Side-chain replacements in a nanobody against an Hpt domain-containing protein

The starting design is a 113-residue nanobody (VHH) with no reliably predicted way of sitting on its target, an Hpt domain-containing protein from Gammaproteobacteria. All structures here are modelled, so read every effect on binding as a prediction rather than a measurement.

Target sequence: MPDSINTQMVNDLKELMEDDFSILLETFISDANARLEDLQSAITNNDAEQLKQVAHAFKGSSANLGASKLSEICFSLENLGRESKLENAPAIYAELATEYHAVREYFTSLL

Starting nanobody: QVQLVESGGGLVQPGRSLRLSCAASGYDISDEIMAWYRQAPGKQRELVASIVSYGITKYADSVKGRFTISRDNGKNTVYLQMNSLKPEDTAVYYCNVFSINYWGQGTQVTVSS

Computed backbone of the complex, before any changes:
């Protein structure tokens, strides 16, 4: 199991969603792949508002699936966007991408 | 501070309807998985209905076709419309925020002739 996933929460979600659990994970992965691209683009274009908004959405979906560390990193990017401190964003984005790939690998193993 | 306030319970005759509300404050529930549970005397708490942020809903078999869960993000509120109520629906109904495992204090629904 990757660190920073609340596996009890994932199991509880599987019981709650039943047949729709796979759809929830697939939707998360599809959206997250797009959000990673949007975050990188926002950083490249120095677009603080887009960085904030995309990071906020990614934070929420990560939290719902028990990906607590991923959600915390998203919160850090959201704050950088809110404060217009984009010079620090590339380092946090790299951390985000690493954590997301671990989370994606774990979630894919459950499909 | 997070608060969930359930309301709308009461005493009704079989076949009637009630609408429960769960108003959240101190926490934005727009992107949350929300659920209604119920607990009858002497029984374990059971899932009644759940809703995710993009609209997938789930219902217990015992309430399908009679109950509808919905949300109004503008009011930070989740609802449970309960139609064709039966005595076995008698319970305390609880609202739950899944990601933080937070519960309201519940609202009593009593269905009795």
């Amino acid at each position: 199991m990757p660190d920073s996933i609340n596996t009890q929460m994932v199991n509880d979600l599987k019981e709650l969603m039943e047949d729709d659990f796979s759809i929830l994970l697939e939707t998360f992965i599809s959206d997250a792949n797009a959000r990673l691209e949007d975050l990188q683009s926002a950083i490249t274009n120095n677009d603080a508002e887009q960085l904030k908004q995309v990071a906020h959405a990614f934070k929420g979906s990560s939290a719902n699936l028990g990906a607590s560390k991923l959600s915390e990193i998203c919160f850090s990017l959201e704050n950088l966007g809110r404060e217009s401190k984009l010079e620090n964003a590339p380092a946090i984005y790299a951390e985000l991408a690493t954590e997301y790939h671990a989370v994606r690998e774990y979630f894919t193993s459950l499909l | 501070q997070v608060q969930l306030v359930e309301s709308g319970g009461g005493l009704v005759q079989p076949g009637r309807s009630l609408r429960l509300s769960c108003a959240a404050s101190g926490y934005d529930i727009s992107d949350e998985i929300m659920a209604w549970y119920r607990q009858a005397p002497g029984k374990q708490r059971e899932l009644v209905a759940s809703i995710v942020s993009y609209g997938i809903t789930k219902y217990a078999d015992s309430v399908k076709g009679r109950f509808t869960i919905s949300r109004d993000n503008g009011k930070n509120t989740v609802y449970l419309q309960m139609n064709s109520l039966k005595p076995e629906d008698t319970a305390v109904y609880y609202c739950n925020v899944f990601s933080i495992n937070y519960w309201g204090q519940g609202t009593q629904v009593t269905v009795s002739s």

Numbering runs sequentially along each chain and follows no antibody scheme. Each mutant is made from, and compared with, the reference: the best design so far, initially the starting nanobody.

1. Q: Is changing the binder's phenylalanine 98 to glutamate, in CDR3, a gain or a loss for binding? A: A predicted loss. An aromatic ring gives way to a negative charge, but neither design has a dependable pose, so no particular contact explains the result.

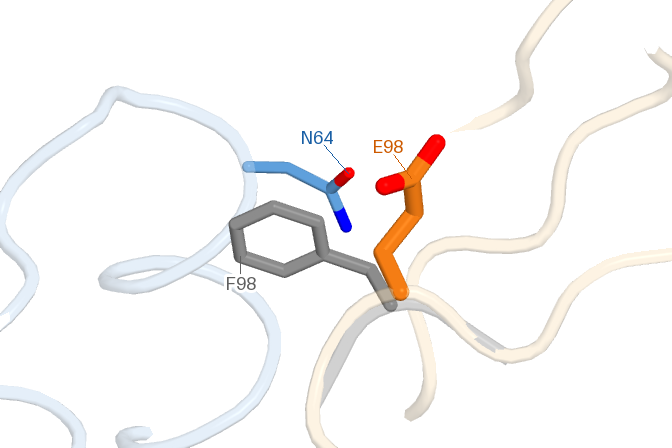
Phenylalanine 98 to glutamate near target Asn64, with the old binder laid onto the new pose; the old side chain is gray, the new one orange and the target blue. These views use one predicted model apiece and draw its polar contacts as dashes; some don't hold up in repeat predictions, and the text doesn't count them.

2. Q: Does changing the binder's isoleucine 56 to tyrosine, in CDR2, raise binding? A: It doesn't; predicted binding is about flat. The larger aromatic side chain seems tolerated, but the nanobody's placement remains uncertain and Ile56 stays.

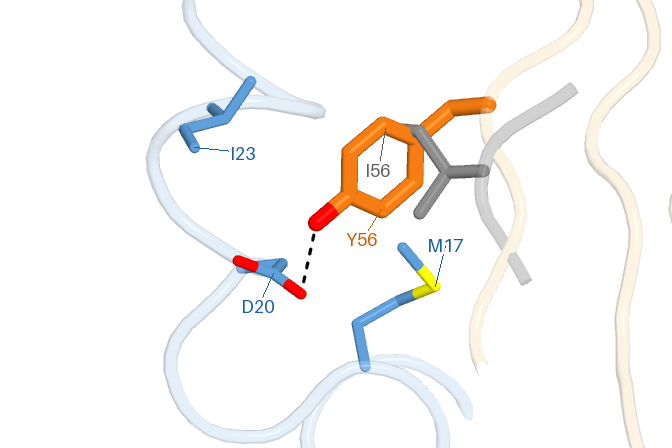
Isoleucine 56 to tyrosine, with target Met17, Asp20 and Ile23.

3. Q: In the model, does changing the binder's aspartate 31 to glutamate, isoleucine 33 to leucine, isoleucine 56 to phenylalanine and phenylalanine 98 to leucine tighten or loosen the complex? A: It loosens the modelled complex. These replacements span all three CDRs and preserve each position's acidic or hydrophobic character. With no settled pose before or after, and all made together, none can be singled out.

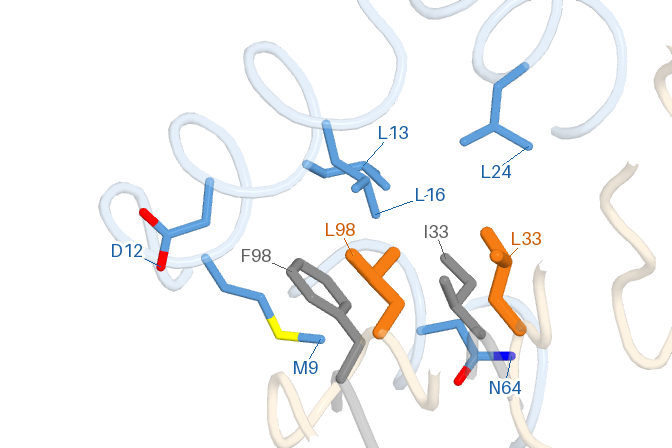
Phenylalanine 98 to leucine and isoleucine 33 to leucine, with target Met9, Asp12, Leu13, Leu16, Leu24 and Asn64.

4. Q: How does the mutant taking binder phenylalanine 98 to methionine stack up against the reference? A: Roughly level in predicted binding. The pose is still unresolved, though the tie suggests that a flexible nonpolar chain can stand in for the ring. The reference keeps Phe98.

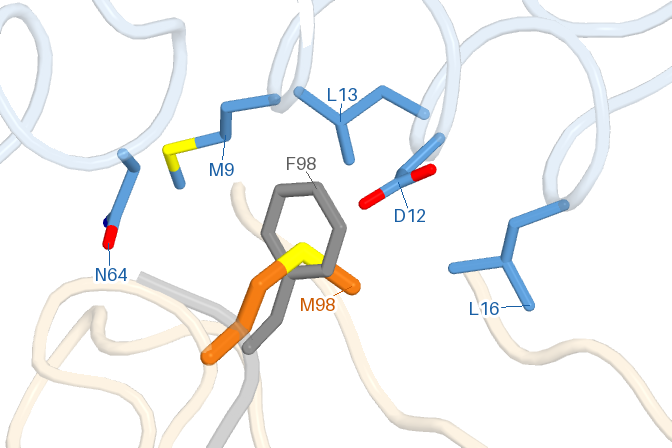
Phenylalanine 98 to methionine, with target Met9, Asp12, Leu13, Leu16 and Asn64.

5. Q: Would you call binder phenylalanine 98 to histidine a gain or a loss? A: A loss, by prediction. There are no trustworthy contacts to consult. Since histidine and glutamate both fall behind while methionine holds level, the position probably prefers a nonpolar side chain, with or without a ring.

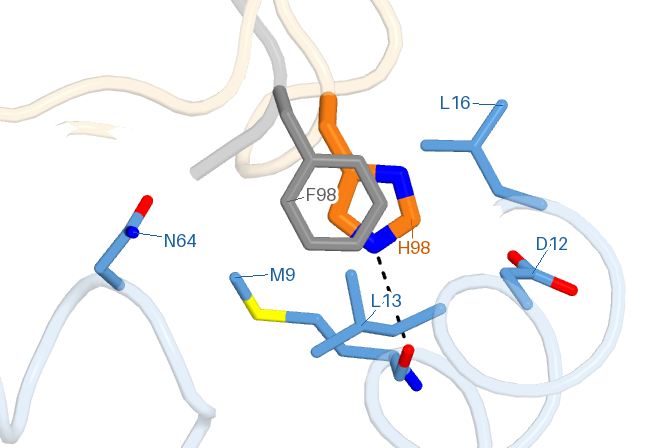
Phenylalanine 98 to histidine, with target Met9, Asp12, Leu13, Leu16 and Asn64.

6. Q: Can you say whether binder isoleucine 56 to arginine raises binding? A: It doesn't; it lowers predicted binding. The nanobody still finds no definite seat. Given that tyrosine is tolerated here, charge is a likelier problem than size.

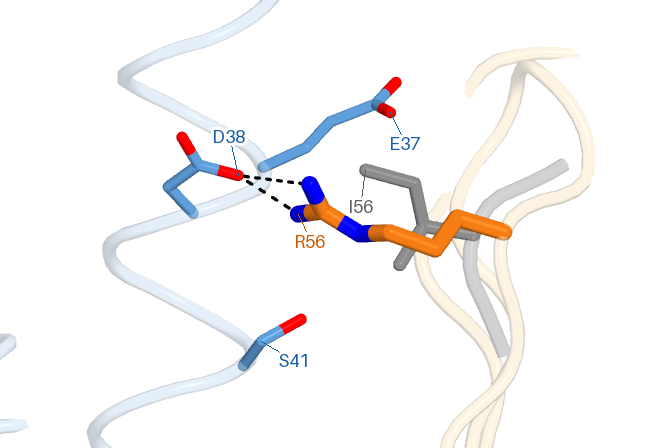
Isoleucine 56 to arginine, with the old binder laid onto the new pose beside target Glu37, Asp38 and Ser41.

7. Q: Does binder serine 53 to leucine, in CDR2, tighten or loosen the modelled complex? A: It tightens the modelled complex greatly. A well-defined pose appears, with Leu53 resting against target Leu24, Ser61, Asn64 and Leu65, all on helices. Serine is small and polar, whereas leucine can cover this partly hydrophobic patch and plausibly anchors the loop. This mutant becomes the reference.

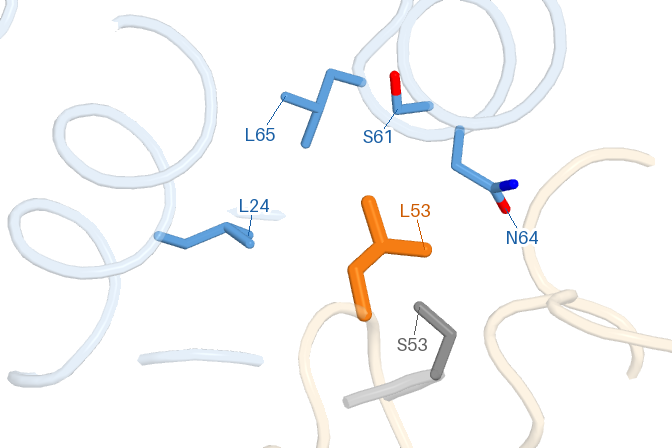
Serine 53 to leucine, with target Leu24, Ser61, Asn64 and Leu65.

8. Q: How does a binder combining glutamate 32 to aspartate, serine 50 to leucine, lysine 58 to arginine and serine 99 to alanine compare with the reference? A: Ahead of it in predicted binding, and all four replacements carry forward. In CDR1, Asp32 hydrogen-bonds to target Asn64, which Glu32 only grazes. In CDR2, Leu50 meets target Leu16 as serine does, but offers more nonpolar surface. Arg58 keeps lysine's hydrogen bond to the target's Met17 backbone and its salt bridge to target Asp20. Arginine's broad charged tip can serve several partners, and the residue adds a hydrogen bond to the target's Leu16 backbone and a salt bridge to target Glu18. In CDR3, Ala99, like serine, just brushes target Met9 and Asn64. Binder Ile33 also gains contact with target Leu13. The added polar bonds may explain the gain, but no single replacement can claim it.

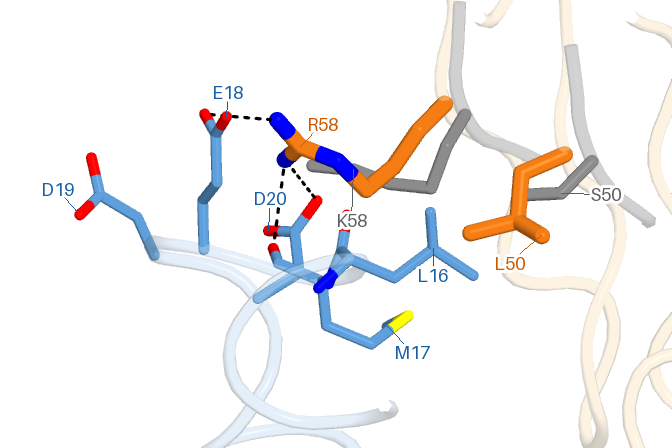
Lysine 58 to arginine and serine 50 to leucine, with target Leu16 through Asp20.

9. Q: Is it a gain or a loss to change the binder's aspartate 32 to glutamate, leucine 53 to serine, arginine 58 to alanine and isoleucine 100 to valine? A: A large predicted loss. The defined pose disappears. Alanine cannot supply Arg58's salt bridges, serine lacks Leu53's bulk, and glutamate lengthens the side chain that bonds to target Asn64. Binder Ile100, in CDR3, has no consistent contact to lose. This mutant alone cannot apportion the blame.

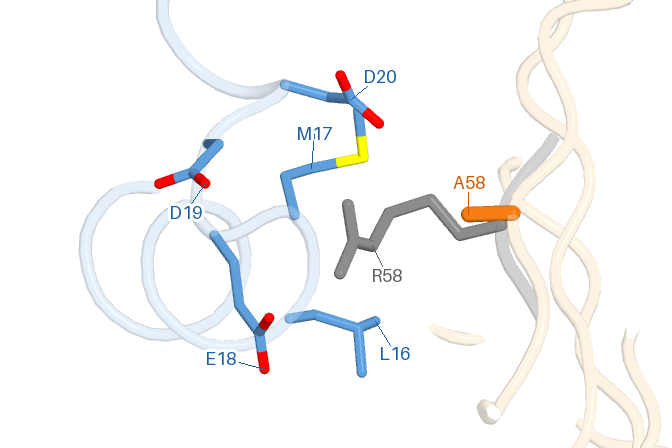
Arginine 58 to alanine, with the mutant laid onto the earlier pose beside target Leu16 through Asp20.

10. Q: Does binder leucine 53 to serine, on its own, raise binding? A: No; it lowers predicted binding sharply. In the reference, Leu53 lies against target Ser61 and Asn64, and with serine the pose becomes uncertain. Even with Asp32, Leu50 and Arg58 present, the binder apparently depends on this leucine.

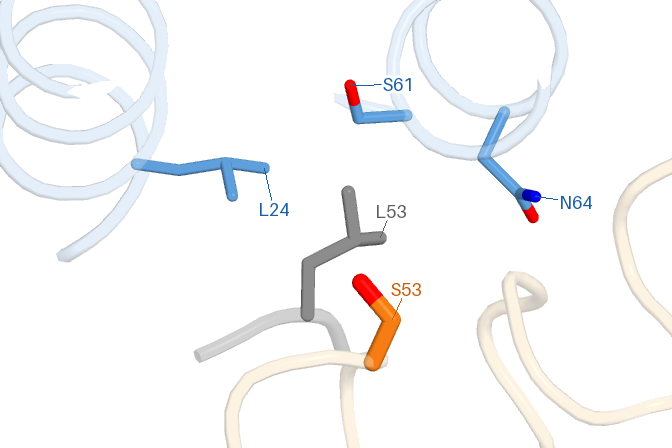
Leucine 53 to serine, with the mutant laid onto the earlier pose beside target Leu24, Ser61 and Asn64.

11. Q: In the model, does binder leucine 53 to alanine tighten or loosen the complex? A: It loosens the modelled complex severely. No dependable pose remains. Alanine is nonpolar yet falls far behind just as serine does, suggesting that the position needs enough bulk to reach the target around Ser61 and Asn64.

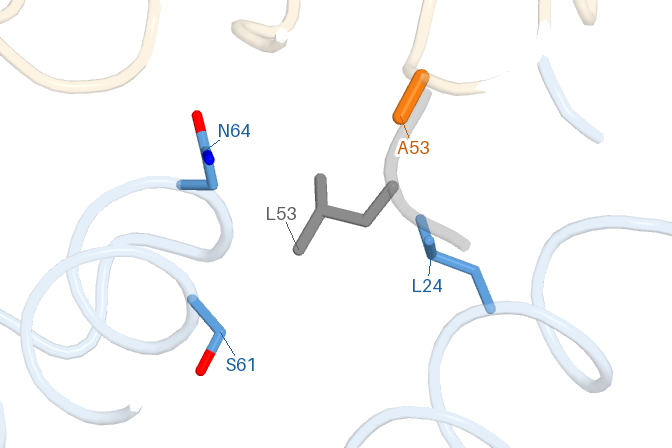
Leucine 53 to alanine, with target Leu24, Ser61 and Asn64.

12. Q: How does binder tyrosine 54 to isoleucine, in CDR2, stack up against the reference? A: Far behind it in predicted binding. Tyr54 spreads across target Leu24, Thr27, Phe28 and Asp31, while the mutant has no clear placement. A shorter, branched side chain probably cannot cover this stretch of helix as the flat ring does.

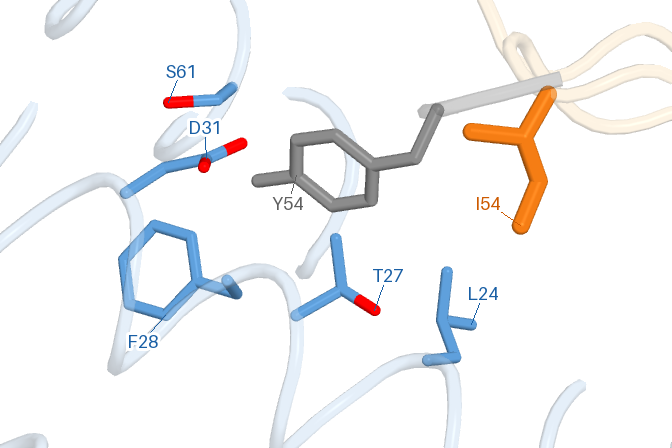
Tyrosine 54 to isoleucine, with target Leu24, Thr27, Phe28, Asp31 and Ser61.

13. Q: In your view, is binder valine 52 to isoleucine, in CDR2, a gain or a loss? A: A large loss, as computed. Ile52 keeps valine's contact with target Met17 and reaches target Leu24, and binder Ala99 settles against target Asn64. However, binder Ile56 loses target Leu24, and binder Arg58 fits less closely against target Asp20. The extra carbon may crowd its neighbours, though these shifts do not clearly account for so large a drop.

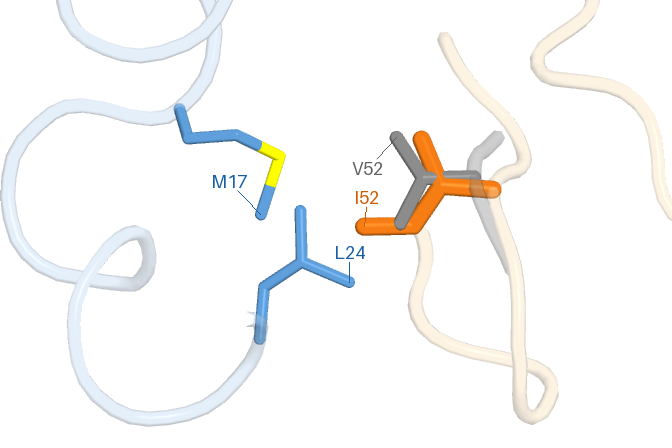
Valine 52 to isoleucine, with target Met17 and Leu24.

14. Q: Can you say whether binder threonine 57 to isoleucine, in CDR2, raises binding? A: It does in the prediction, and this mutant becomes the reference. Thr57 only skims target Asp20, and Ile57 has no persistent target contact, so direct contacts do not explain the gain. Binder Val52 now reaches target Leu24, hinting at an indirect effect on how the loop sits.

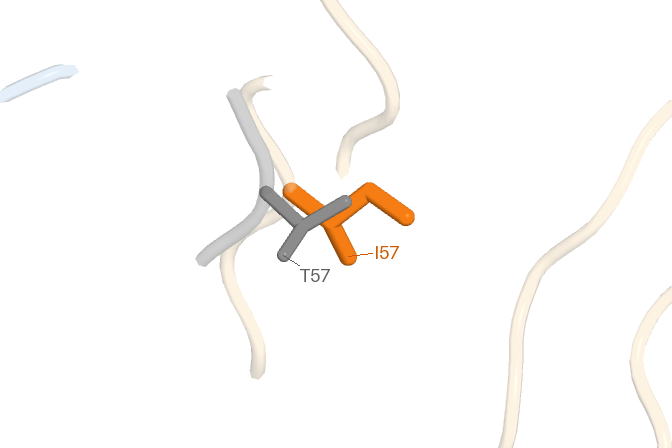
Threonine 57 to isoleucine, with no target residue near enough to draw.

15. Q: Does binder leucine 50 to tyrosine tighten or loosen the modelled complex? A: It loosens the modelled complex. Tyr50 keeps the contact with target Leu16, adds one with Met17, and hydrogen-bonds to the target's Met17 backbone and Asp20. Binder Ile56 also gains contact with target Asp20. Meanwhile, binder Arg58 loses its bond to the target's Leu16 backbone and its close fit against Met17. Tyrosine may be competing for a site that arginine already serves well.

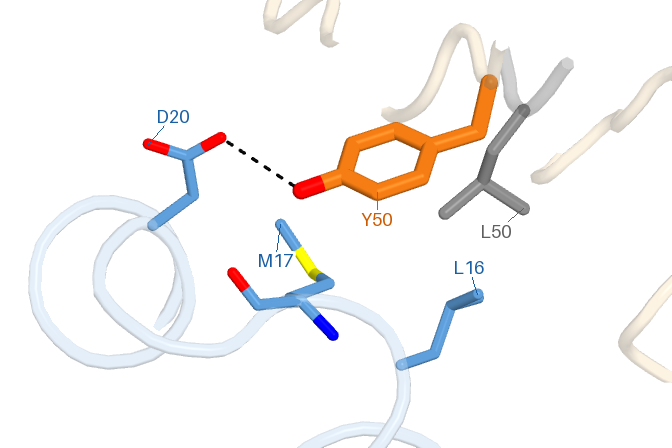
Leucine 50 to tyrosine, with target Leu16, Met17 and Asp20.

16. Q: How does a binder combining leucine 50 to isoleucine, tyrosine 54 to glycine, isoleucine 56 to methionine and phenylalanine 98 to proline fare against the reference? A: Far behind it in predicted binding. The pose is no longer defined. In the reference, Leu50 meets target Leu16, Ile56 meets target Met17 and Leu24, and Phe98 covers target Met9, Asp12, Leu13 and Leu16. Glycine and proline remove the binder's Tyr54 and Phe98 rings and may reshape their loops, but the four effects cannot be separated.

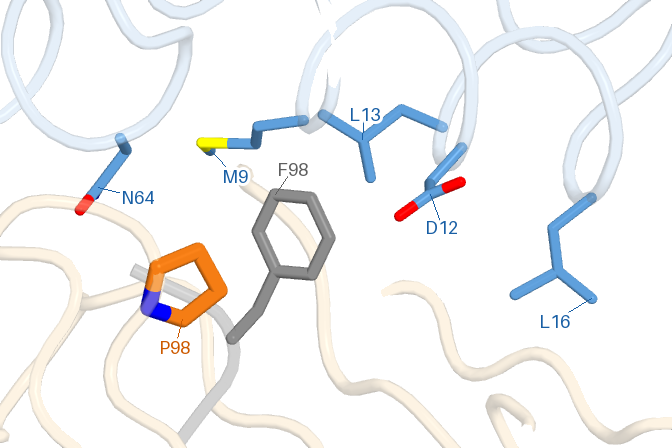
Phenylalanine 98 to proline, with target Met9, Asp12, Leu13, Leu16 and Asn64.

17. Q: Is binder isoleucine 33 to tyrosine, in CDR1, a gain or a loss? A: A large predicted loss. Tyr33 retains contact with target Leu13 and Asn64, still bonds to the latter through its own backbone, and reaches target Leu24. Around it, binder Leu50 shifts from target Leu16 to Met17, binder Val52 loses target Leu24, and binder Leu53 loses target Asn64. The bulky ring seems to disturb its neighbours' fit.

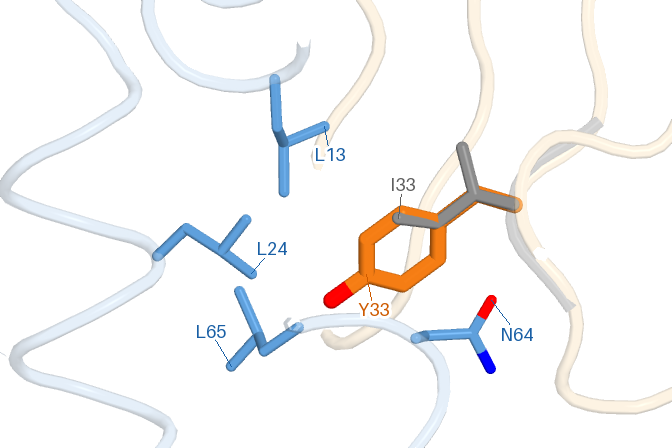
Isoleucine 33 to tyrosine, with target Leu13, Leu24, Asn64 and Leu65.

The best design overall is mutant 14, with a confidently modelled interface and far better predicted binding than the start. It carries glutamate 32 to aspartate, serine 50 to leucine, serine 53 to leucine, threonine 57 to isoleucine, lysine 58 to arginine and serine 99 to alanine.

Final nanobody: QVQLVESGGGLVQPGRSLRLSCAASGYDISDDIMAWYRQAPGKQRELVALIVLYGIIRYADSVKGRFTISRDNGKNTVYLQMNSLKPEDTAVYYCNVFAINYWGQGTQVTVSS

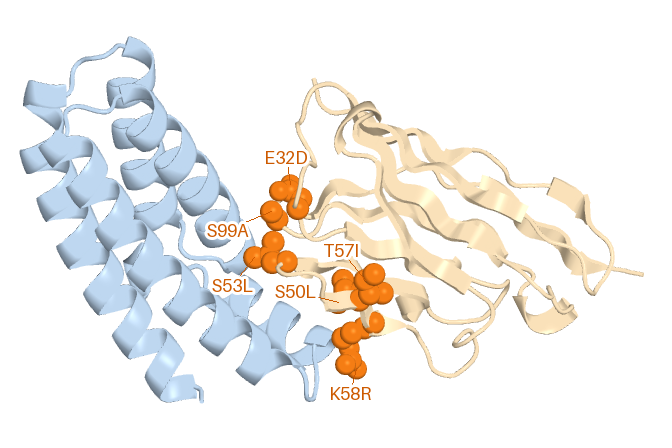
The whole final complex, with the target pale blue, the binder pale orange and the side chains that differ from the start as orange spheres.

The predictions favor a binder that covers the target's helices with well-fitted hydrophobic side chains, chiefly from CDR2. The clearest preferences are for leucine's bulk at binder position 53, against target Ser61 and Asn64, and tyrosine's broad ring at 54, across target Leu24, Thr27, Phe28 and Asp31. Aliphatic binder residues Ile33, Leu50, Val52 and Ile56 cover target Leu13, Leu16, Met17 and Leu24, helped by framework Leu47. A sizeable nonpolar residue suits binder position 98, and isoleucine is favored over threonine at 57 despite making no steady contact.

The favored design also has polar links, from binder Arg58 to the target's acidic Glu18 and Asp20 and nearby backbone, and from binder Asp32 to target Asn64, though neither is tested alone. On the binder, the predictions argue against shrinking 53 or 54, placing glutamate or histidine at 98 or arginine at 56, and enlarging 33, 50 or 52, where the bigger side chains gain contacts while their neighbours lose others.